Sequence changes in a minibinder designed against pyridoxamine 5'-phosphate oxidase

The target was pyridoxamine 5'-phosphate oxidase.

Target sequence: MREKWVMVVKLPKMKRDEVKKLLRDQFLCRIAFKGAEYPYIAPFQYVYREGRLYFHFTDYGRKMKLLENDNRVCVEIEEFHPDLREYNFVSLRGALTVVDDPQERAAAIRQMAEDGRTKLSPNFLAAHGLKREEGWASFTPEKPLVIVKLEPWEELGIKSP

Starting binder sequence: SAEARREAERKIDFGQRLARQKRRDGELTDAQADAILDFLAYIRGDPEITPAAVTFYLYHFLL

Co-folded model of the target and the binder:
Amino acid sequence: MREKWVMVVKLPKMKRDEVKKLLRDQFLCRIAFKGAEYPYIAPFQYVYREGRLYFHFTDYGRKMKLLENDNRVCVEIEEFHPDLREYNFVSLRGALTVVDDPQERAAAIRQMAEDGRTKLSPNFLAAHGLKREEGWASFTPEKPLVIVKLEPWEELGIKSP
Amino acid sequence: SAEARREAERKIDFGQRLARQKRRDGELTDAQADAILDFLAYIRGDPEITPAAVTFYLYHFLL
């Protein structure tokens, strides 16, 4: 009687279009930074625009110091059913850079404002020092935001069978 | 729920204490600490604030 081999089942890889759809549909990610002693991970809002991810940082604190030390990161984006019957997990490795070009910066901020209008609470405005009564029109390039981008990246997307 | 609201308020209280500590320790300027404290007071007034949302904001500003 032959024993059957136990096969190790590898999860399917997401197609490029599936990864792009996930990036368009989600708005939260986790960024893992290289630390001096331990890695650091924190949640961020992002927007996906023209093949790039954009983030906004405060201009102070741990994350800015980590970025100045080593800008190589891993970004994780996911969606899943709570019982894991369906899931998609994406890992993106690359380097974060500050967006200095005024037009690119303004375009990213405009999309962050539009995503905020449709996906996020008014608390997003307040978190950036913007008044609720002014609405999303007040979320403009003139505010002191540090806009950071990721492109290019090495990607791995895995999904449920 | 009343339990979720209490948890959110405890996290806001923690954030306020942490912001004041960081100001005393020189990790935040007065302007930065004031802005964070103003924001935390603002979200305390939101009846629908959740513990998860407060945690996200704490990571953004303080952690």

All structures and binding outcomes described here were computed predictions, not measurements.

1. F56W+Y59Q made predicted binding much weaker than that of the starting design, which remained the baseline. On binder helix 3, Phe56 had rested against target Leu28, Pro43 and Phe44, and Tyr59 against target Ala42 and Pro43. The variant could not be placed reliably on the target. Tryptophan may have been too bulky for this nonpolar patch, or glutamine too polar.

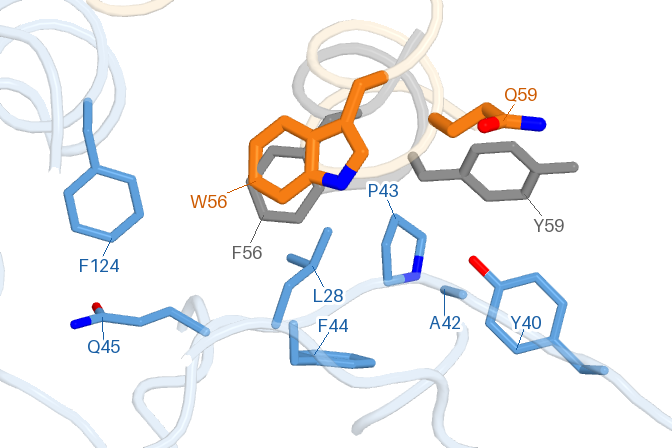
F56W+Y59Q near target Leu28, Ala42, Pro43 and Phe44, with old side chains in gray, new ones in orange and target residues in blue. Only one of the repeated predictions is pictured each time, with dashes for its possible hydrogen bonds; the text follows the consensus of the predictions, so the two can differ.

2. With Q32R+F39L+Y59R, the modelled interaction became far weaker. On binder helix 2, Gln32 had contacted target Tyr60, and Phe39 had covered target Ala126 and Ala127. No dependable arrangement emerged for the variant. Placing a charge where the binder's Tyr59 ring had met nonpolar side chains was one plausible cause.

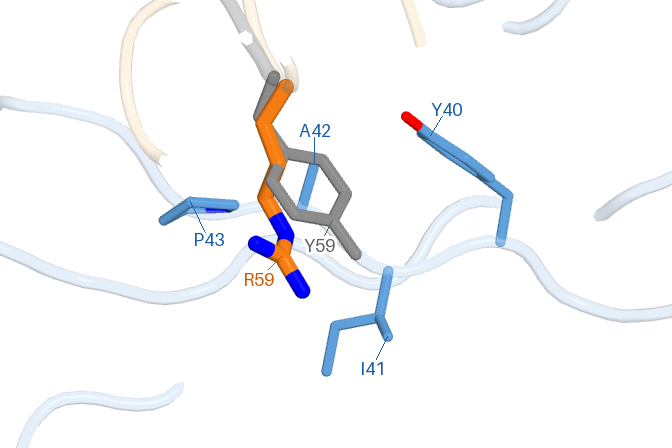
Y59R laid onto the baseline pose, beside target Tyr40, Ile41, Ala42 and Pro43.

3. D46T+Y59I+F61M was predicted to weaken binding greatly. Binder Asp46, in a loop, had hydrogen-bonded to target Asn123, while Phe61 on helix 3 had touched target Ala127 and bonded through its backbone to target Tyr60. The new binding mode was uncertain. Every replacement of binder Tyr59 had accompanied a large loss, suggesting that its flat ring mattered, although it was never changed alone.

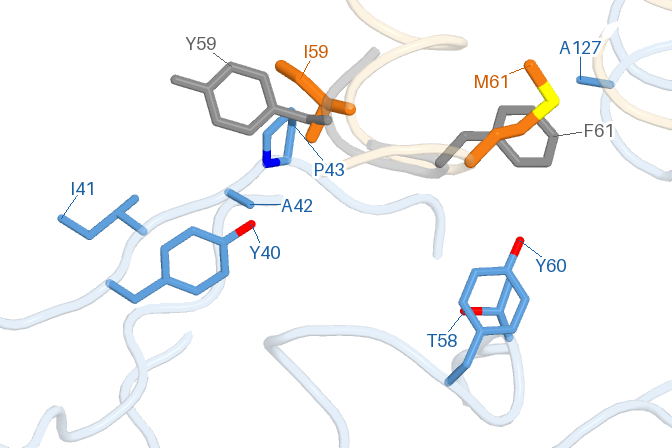
Y59I+F61M with target Ala42, Pro43, Thr58, Tyr60 and Ala127.

4. Predicted binding was weaker for A52G+F56M+H60A, all on binder helix 3. Ala52 had made no steady contact, whereas His60 had lain against target Thr58. Alanine may have been too short to replace the histidine, but without a reliable complex the effects of the changes could not be separated.

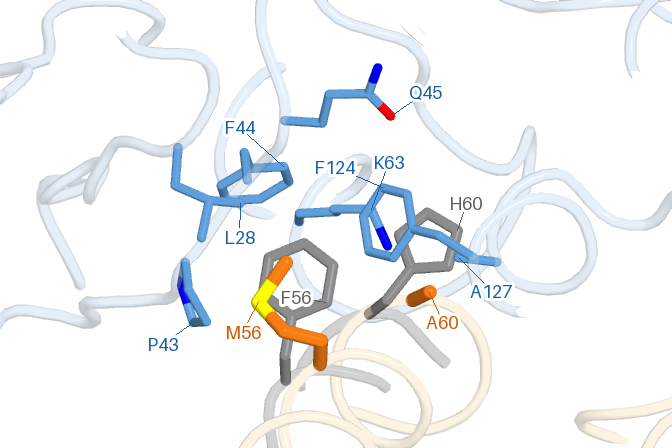
F56M+H60A with target Leu28, Pro43, Phe44 and Lys63.

5. I36F+L63F left predicted binding about the same and was not kept. Binder Ile36 on helix 2 had only grazed target Tyr60, and phenylalanine found no lasting contact there. At the binder's C-terminus, the backbone hydrogen bond of residue 63 moved from target Tyr40 to target Lys63, which also switched its bond from binder Tyr59 to His60. The added rings apparently rearranged contacts without net benefit.

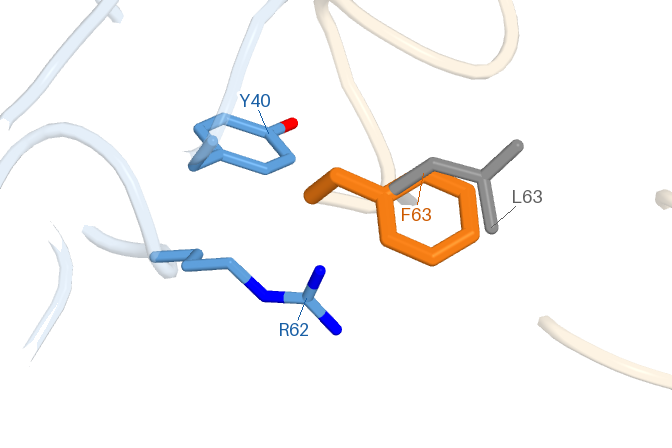
L63F beside target Tyr40 and Arg62.

6. The modelled interaction was essentially unchanged in strength by F39I+Y57W, and the baseline stood. The binder shifted, with Ile39 meeting target Gly129 instead of Ala126 and Ala127. On helix 3, binder Trp57 kept the tyrosine's contact with target Ala127 but lost Asn123. Binder Tyr42 left target Ala126 and reached Lys131 and Glu133, so gains and losses may have cancelled.

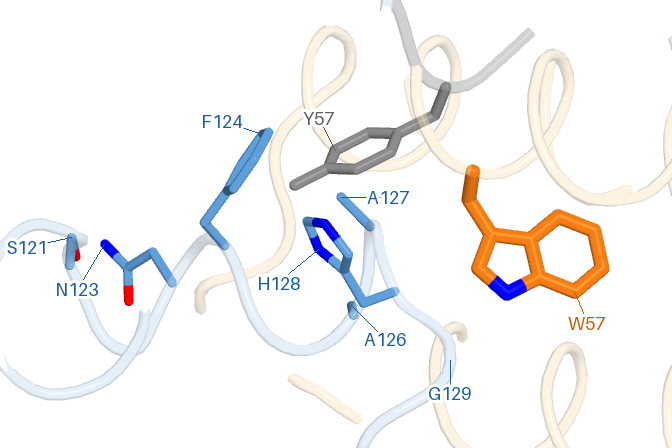
Y57W with target Asn123, Phe124, Ala126 and Ala127.

7. L28I+I36M+L63Q gave much weaker predicted binding. Binder Leu28, in a loop, had leaned on target Tyr60, which binder Ile36 only brushed, and the backbone of binder Leu63 had bonded to target Tyr40. The variant had no well-defined placement, and these modest earlier contacts did not explain so large a loss.

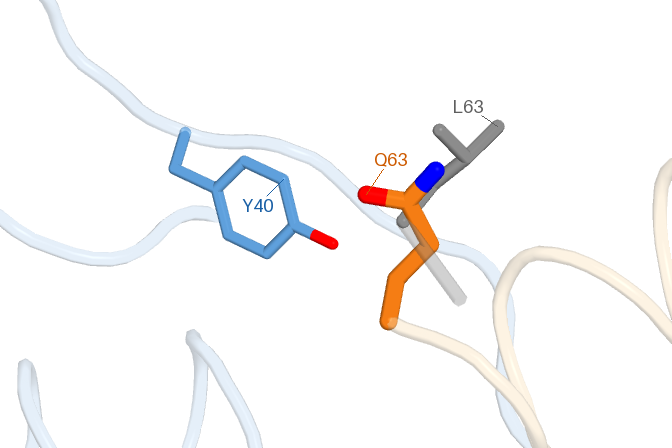
L63Q beside target Tyr40.

8. I36W+F39I was predicted to weaken binding. These helix 2 changes put a bulky ring at a position that had scarcely reached target Tyr60 and removed the ring covering target Ala126 and Ala127. No trustworthy complex resulted. Because F39I had been tolerated in variant 6, the tryptophan at binder position 36, or the combination, may have been responsible.

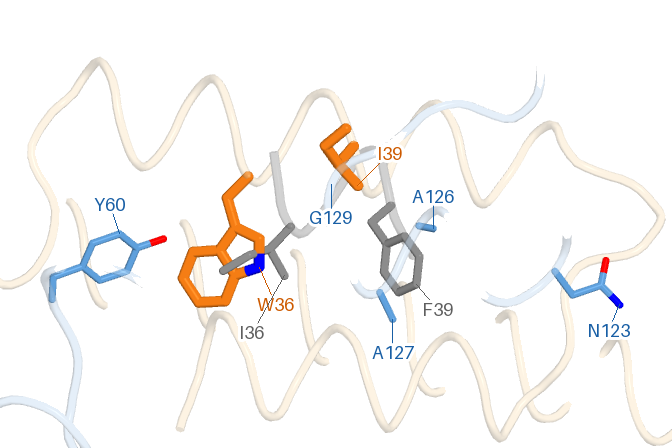
I36W+F39I with target Tyr60, Ala126, Ala127 and Gly129.

9. For L28F+F61L, predicted binding was similar to the baseline, and neither change was retained. Binder Phe28 still lay against target Tyr60. Binder Leu61 lost the contact with target Ala127 but kept the backbone hydrogen bond to Tyr60, which required no particular side chain. New contacts, including a hydrogen bond from binder His60 to target His128, may have compensated.

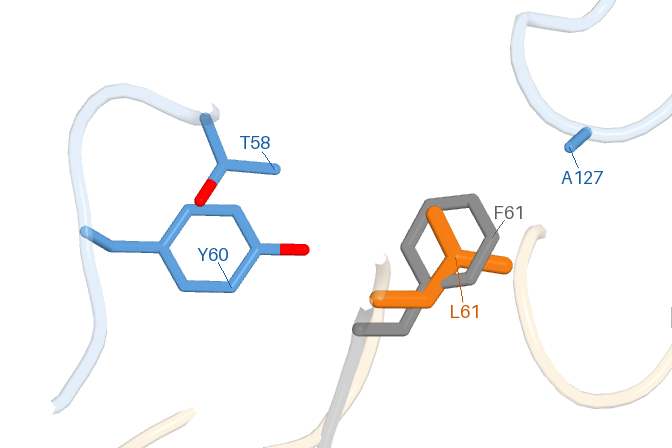
F61L with target Thr58, Tyr60 and Ala127.

10. L28I+F56K+L63I made the modelled interaction much weaker. Lysine replaced the binder ring that had sat against target Leu28, Pro43 and Phe44, and the variant found no convincing position. The cost of burying a charge among hydrocarbon side chains was a likely reason. L28I, shared with variant 7, could also have contributed by altering the fit against target Tyr60.

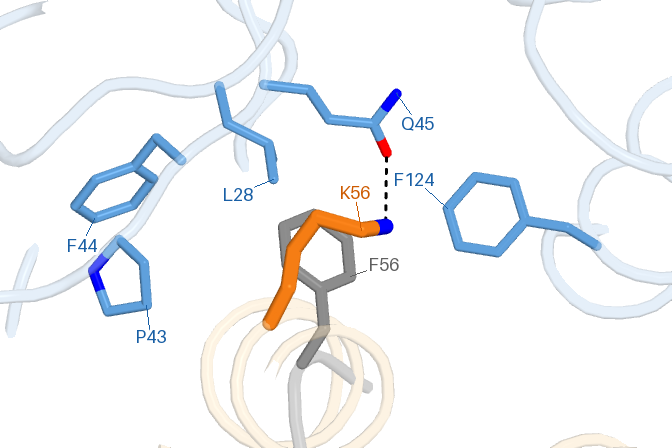
F56K with target Leu28, Pro43, Phe44 and Phe124.

11. D46S+Y57F was predicted to strengthen binding and became the baseline. Binder Ser46 gave up the hydrogen bond to target Asn123, and Phe57 also left that residue, settling against target Ala126, Ala127 and Gly129. As the binder shifted, its Phe39 reached target Gly129 and Leu130, and its Tyr42 reached target Lys131. A ring without a hydroxyl may have better suited this stretch of small nonpolar residues, although neither change was tested alone.

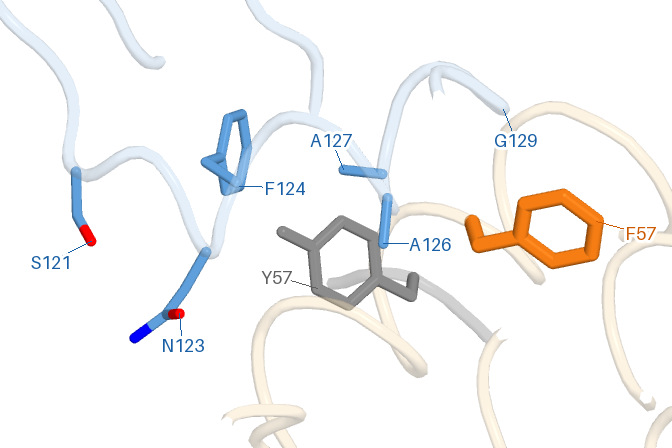
Y57F with target Asn123, Ala126, Ala127 and Gly129.

12. Predicted binding was far weaker with Y42F+L63F. On helix 2 of the baseline, Tyr42 had lain against target Lys131 and Glu133 and hydrogen-bonded to Glu133 and the backbone of target Arg132. The variant could not be positioned with confidence. Since L63F had been tolerated in variant 5, loss of the tyrosine hydroxyl and its hydrogen bonds was the more likely cause.

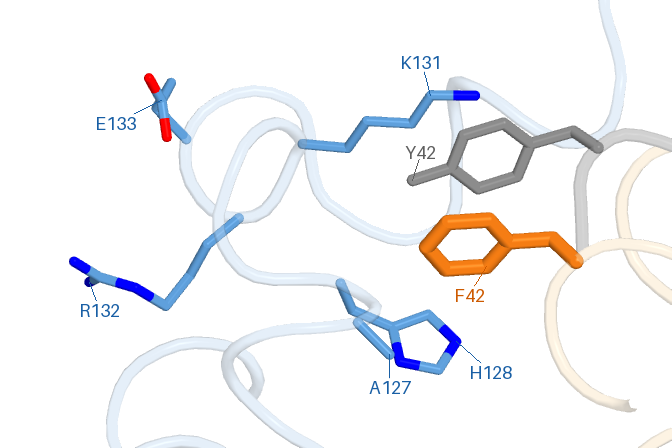
Y42F with target Lys131, Arg132 and Glu133.

13. With S46D+H60K, the modelled interaction got stronger, and both changes were carried forward. The restored binder Asp46 formed a salt bridge with target Arg132, where serine had lacked a steady partner. Binder His60 had simply rested on target His56, whereas Lys60 hydrogen-bonded to that residue's backbone and side chain and to target His128, and touched target Thr58. Both the charge pairing and the reach of lysine's flexible chain plausibly helped.

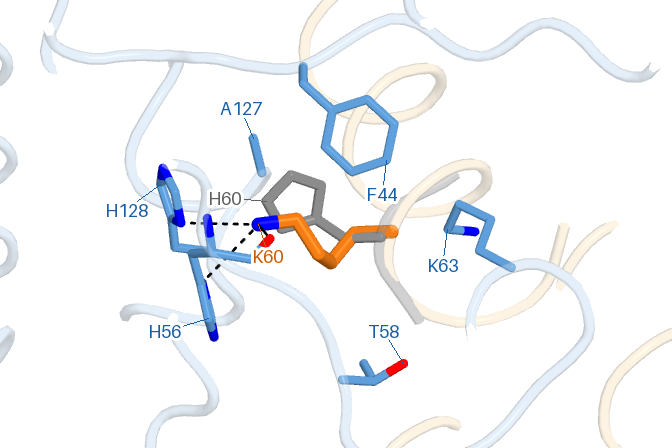
H60K with target His56, Thr58 and His128.

14. L28E+D46I was predicted to weaken binding sharply. Binder Glu28 hardly reached target Tyr60, against which leucine had packed, and binder Ile46 could not form the salt bridge with target Arg132. Binder Tyr42 also lost its hold on target Glu133. Serine at binder position 46 had been compatible with a gain in variant 11, so the missing salt bridge was probably only part of the explanation.

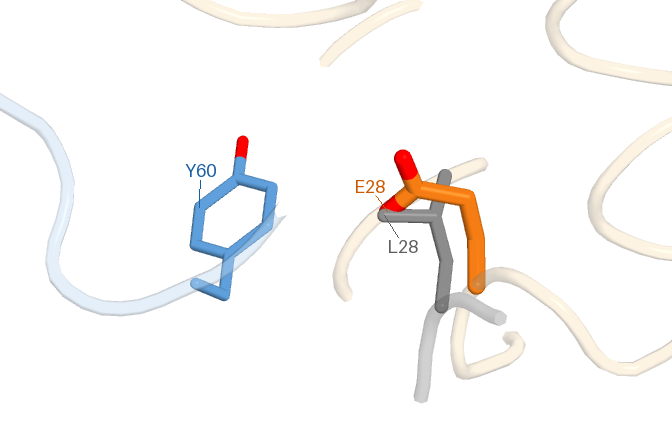
L28E beside target Tyr60.

15. Q32N+I36E+F61Y produced a much weaker modelled interaction. In the baseline, Gln32 had contacted target Tyr60, Ile36 had skimmed it, and Phe61 had fitted against target Thr58, His128 and Gly129. The variant's own contacts could not be established. A shorter amide or a new charge near target Tyr60, or an extra hydroxyl on binder residue 61, could each have disturbed the fit.

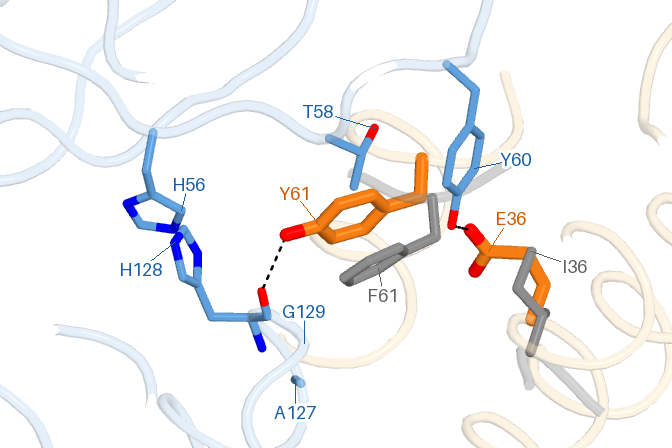
I36E+F61Y with target Thr58, Tyr60, His128 and Gly129.

16. Predicted binding was stronger for I43L+A52G+F56M, which became the baseline. Binder Met56 kept the contacts with target Leu28, Pro43, Phe124 and Ala127 and added Phe44, perhaps because a flexible nonpolar chain could adapt to the patch. Binder Lys60 gained a backbone hydrogen bond to target Lys63 as binder Tyr59 lost its own. Binder residue 43 still only grazed target Ala126, and binder residue 52 still had no steady contact. A52G and F56M had also appeared in variant 4, suggesting that H60A or the different background accounted for that loss.

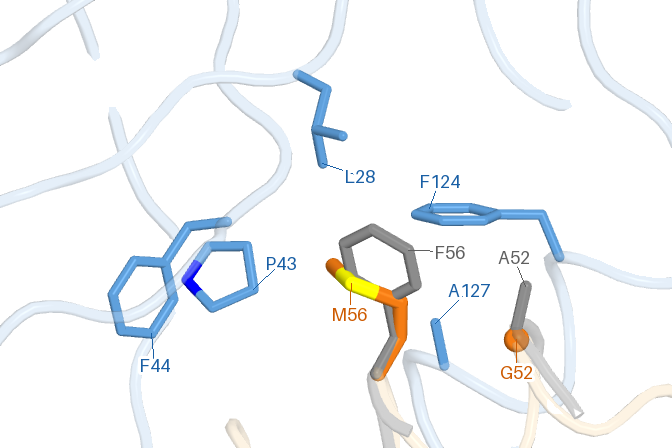
A52G+F56M with target Leu28, Pro43, Phe44, Phe124 and Ala127.

17. F39N+D46E+F57Y weakened the modelled interaction. Binder Phe39 had spanned target Ala126, Gly129, Leu130 and Lys131, but the small, polar asparagine only brushed Gly129. Binder Glu46 touched target Arg132 without forming the salt bridge, and binder Tyr57 added target Ala127 to its contact with Gly129. The lost packing and charge pairing were both plausible causes.

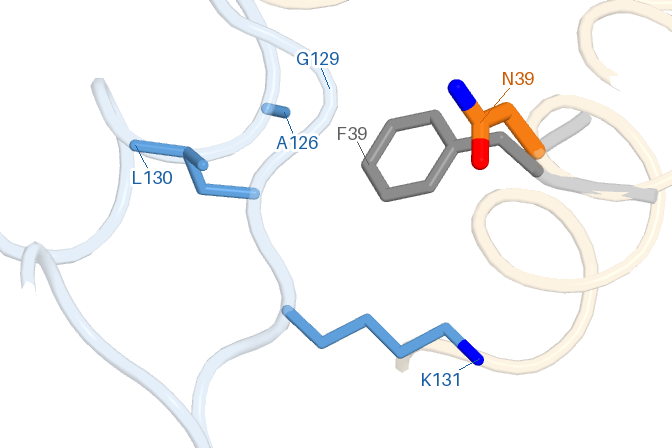
F39N with target Ala126, Gly129, Leu130 and Lys131.

18. Q32K+F39I+K60Q was predicted to weaken binding. New salt bridges joined binder Lys32 to target Asp59 and binder Asp38 to target Lys131. However, binder Ile39 lost target Ala126 and Leu130, and binder Gln60 bonded to the backbone of target His56 instead of the side chains of target His56 and His128. The added charge pairs apparently did not make up for these losses.

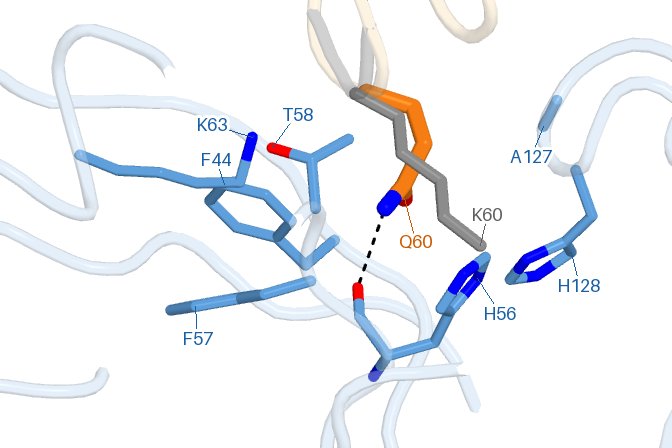
K60Q with target His56, Thr58, Lys63 and His128.

19. With L28F+F39T+L63W, predicted binding was weaker. Binder Phe28 preserved the contact with target Tyr60, but binder Thr39 reached only target Gly129. Binder Trp63 lost the backbone hydrogen bond to target Tyr40 and made only glancing contacts. As L28F had been tolerated in variant 9, the other two changes were the likelier causes.

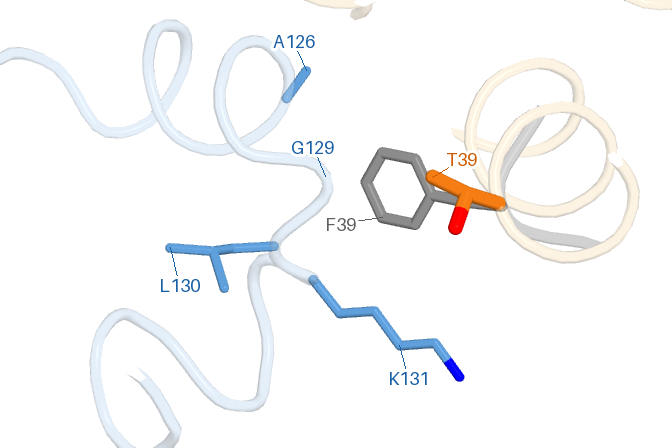
F39T with target Ala126, Gly129, Leu130 and Lys131.

The best design was variant 16, which differed from the start by I43L+A52G+F56M+Y57F+H60K. Its predicted binding was far stronger than that of the starting design, and its interface was modelled with confidence.

Final binder sequence: SAEARREAERKIDFGQRLARQKRRDGELTDAQADAILDFLAYLRGDPEITPGAVTMFLYKFLL

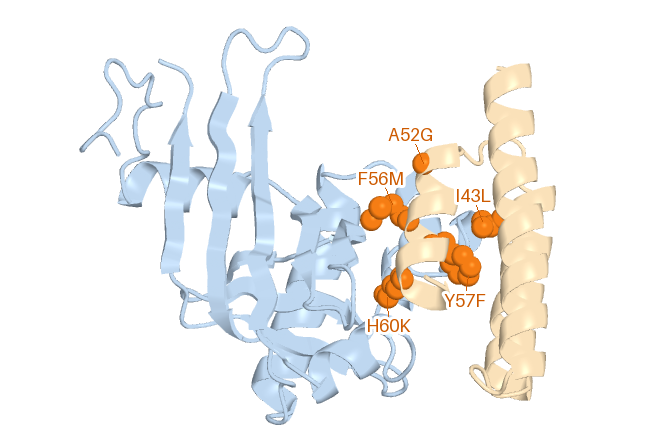
The final complex, with the target in pale blue, the binder in pale orange and the side chains that differ from the start as orange spheres.

Overall, the predictions favored nonpolar packing from binder helices 2 and 3, supported by specific polar contacts. On helix 3, they favored methionine or phenylalanine at position 56 against target Leu28, Pro43 and Phe44, tyrosine at 59 against target Ala42 and Pro43, and phenylalanine at 57 and 61 near target Gly129. On helix 2, the preferred design used Phe39 to cover target Ala126 and Gly129 to Lys131, while binder Gln32 and the loop residue Leu28 lay against target Tyr60. The favored polar groups on the binder were the Tyr42 hydroxyl for target Glu133 and the Arg132 backbone, Lys60 for target His56 and His128, and the acidic Asp46 and Glu48 for target Arg132, although Glu48 was never varied. The binder's backbone supplied further hydrogen bonds at positions 60, 61 and 63.

Because changes were made in groups, preferences at single positions remained inferences. The predictions disfavored binder variants that put a charge at position 28, 56 or 59, replaced the Tyr59 ring, removed the Tyr42 hydroxyl, or placed a small polar residue at 39, and they showed no benefit from larger aromatic side chains at 36 or 63.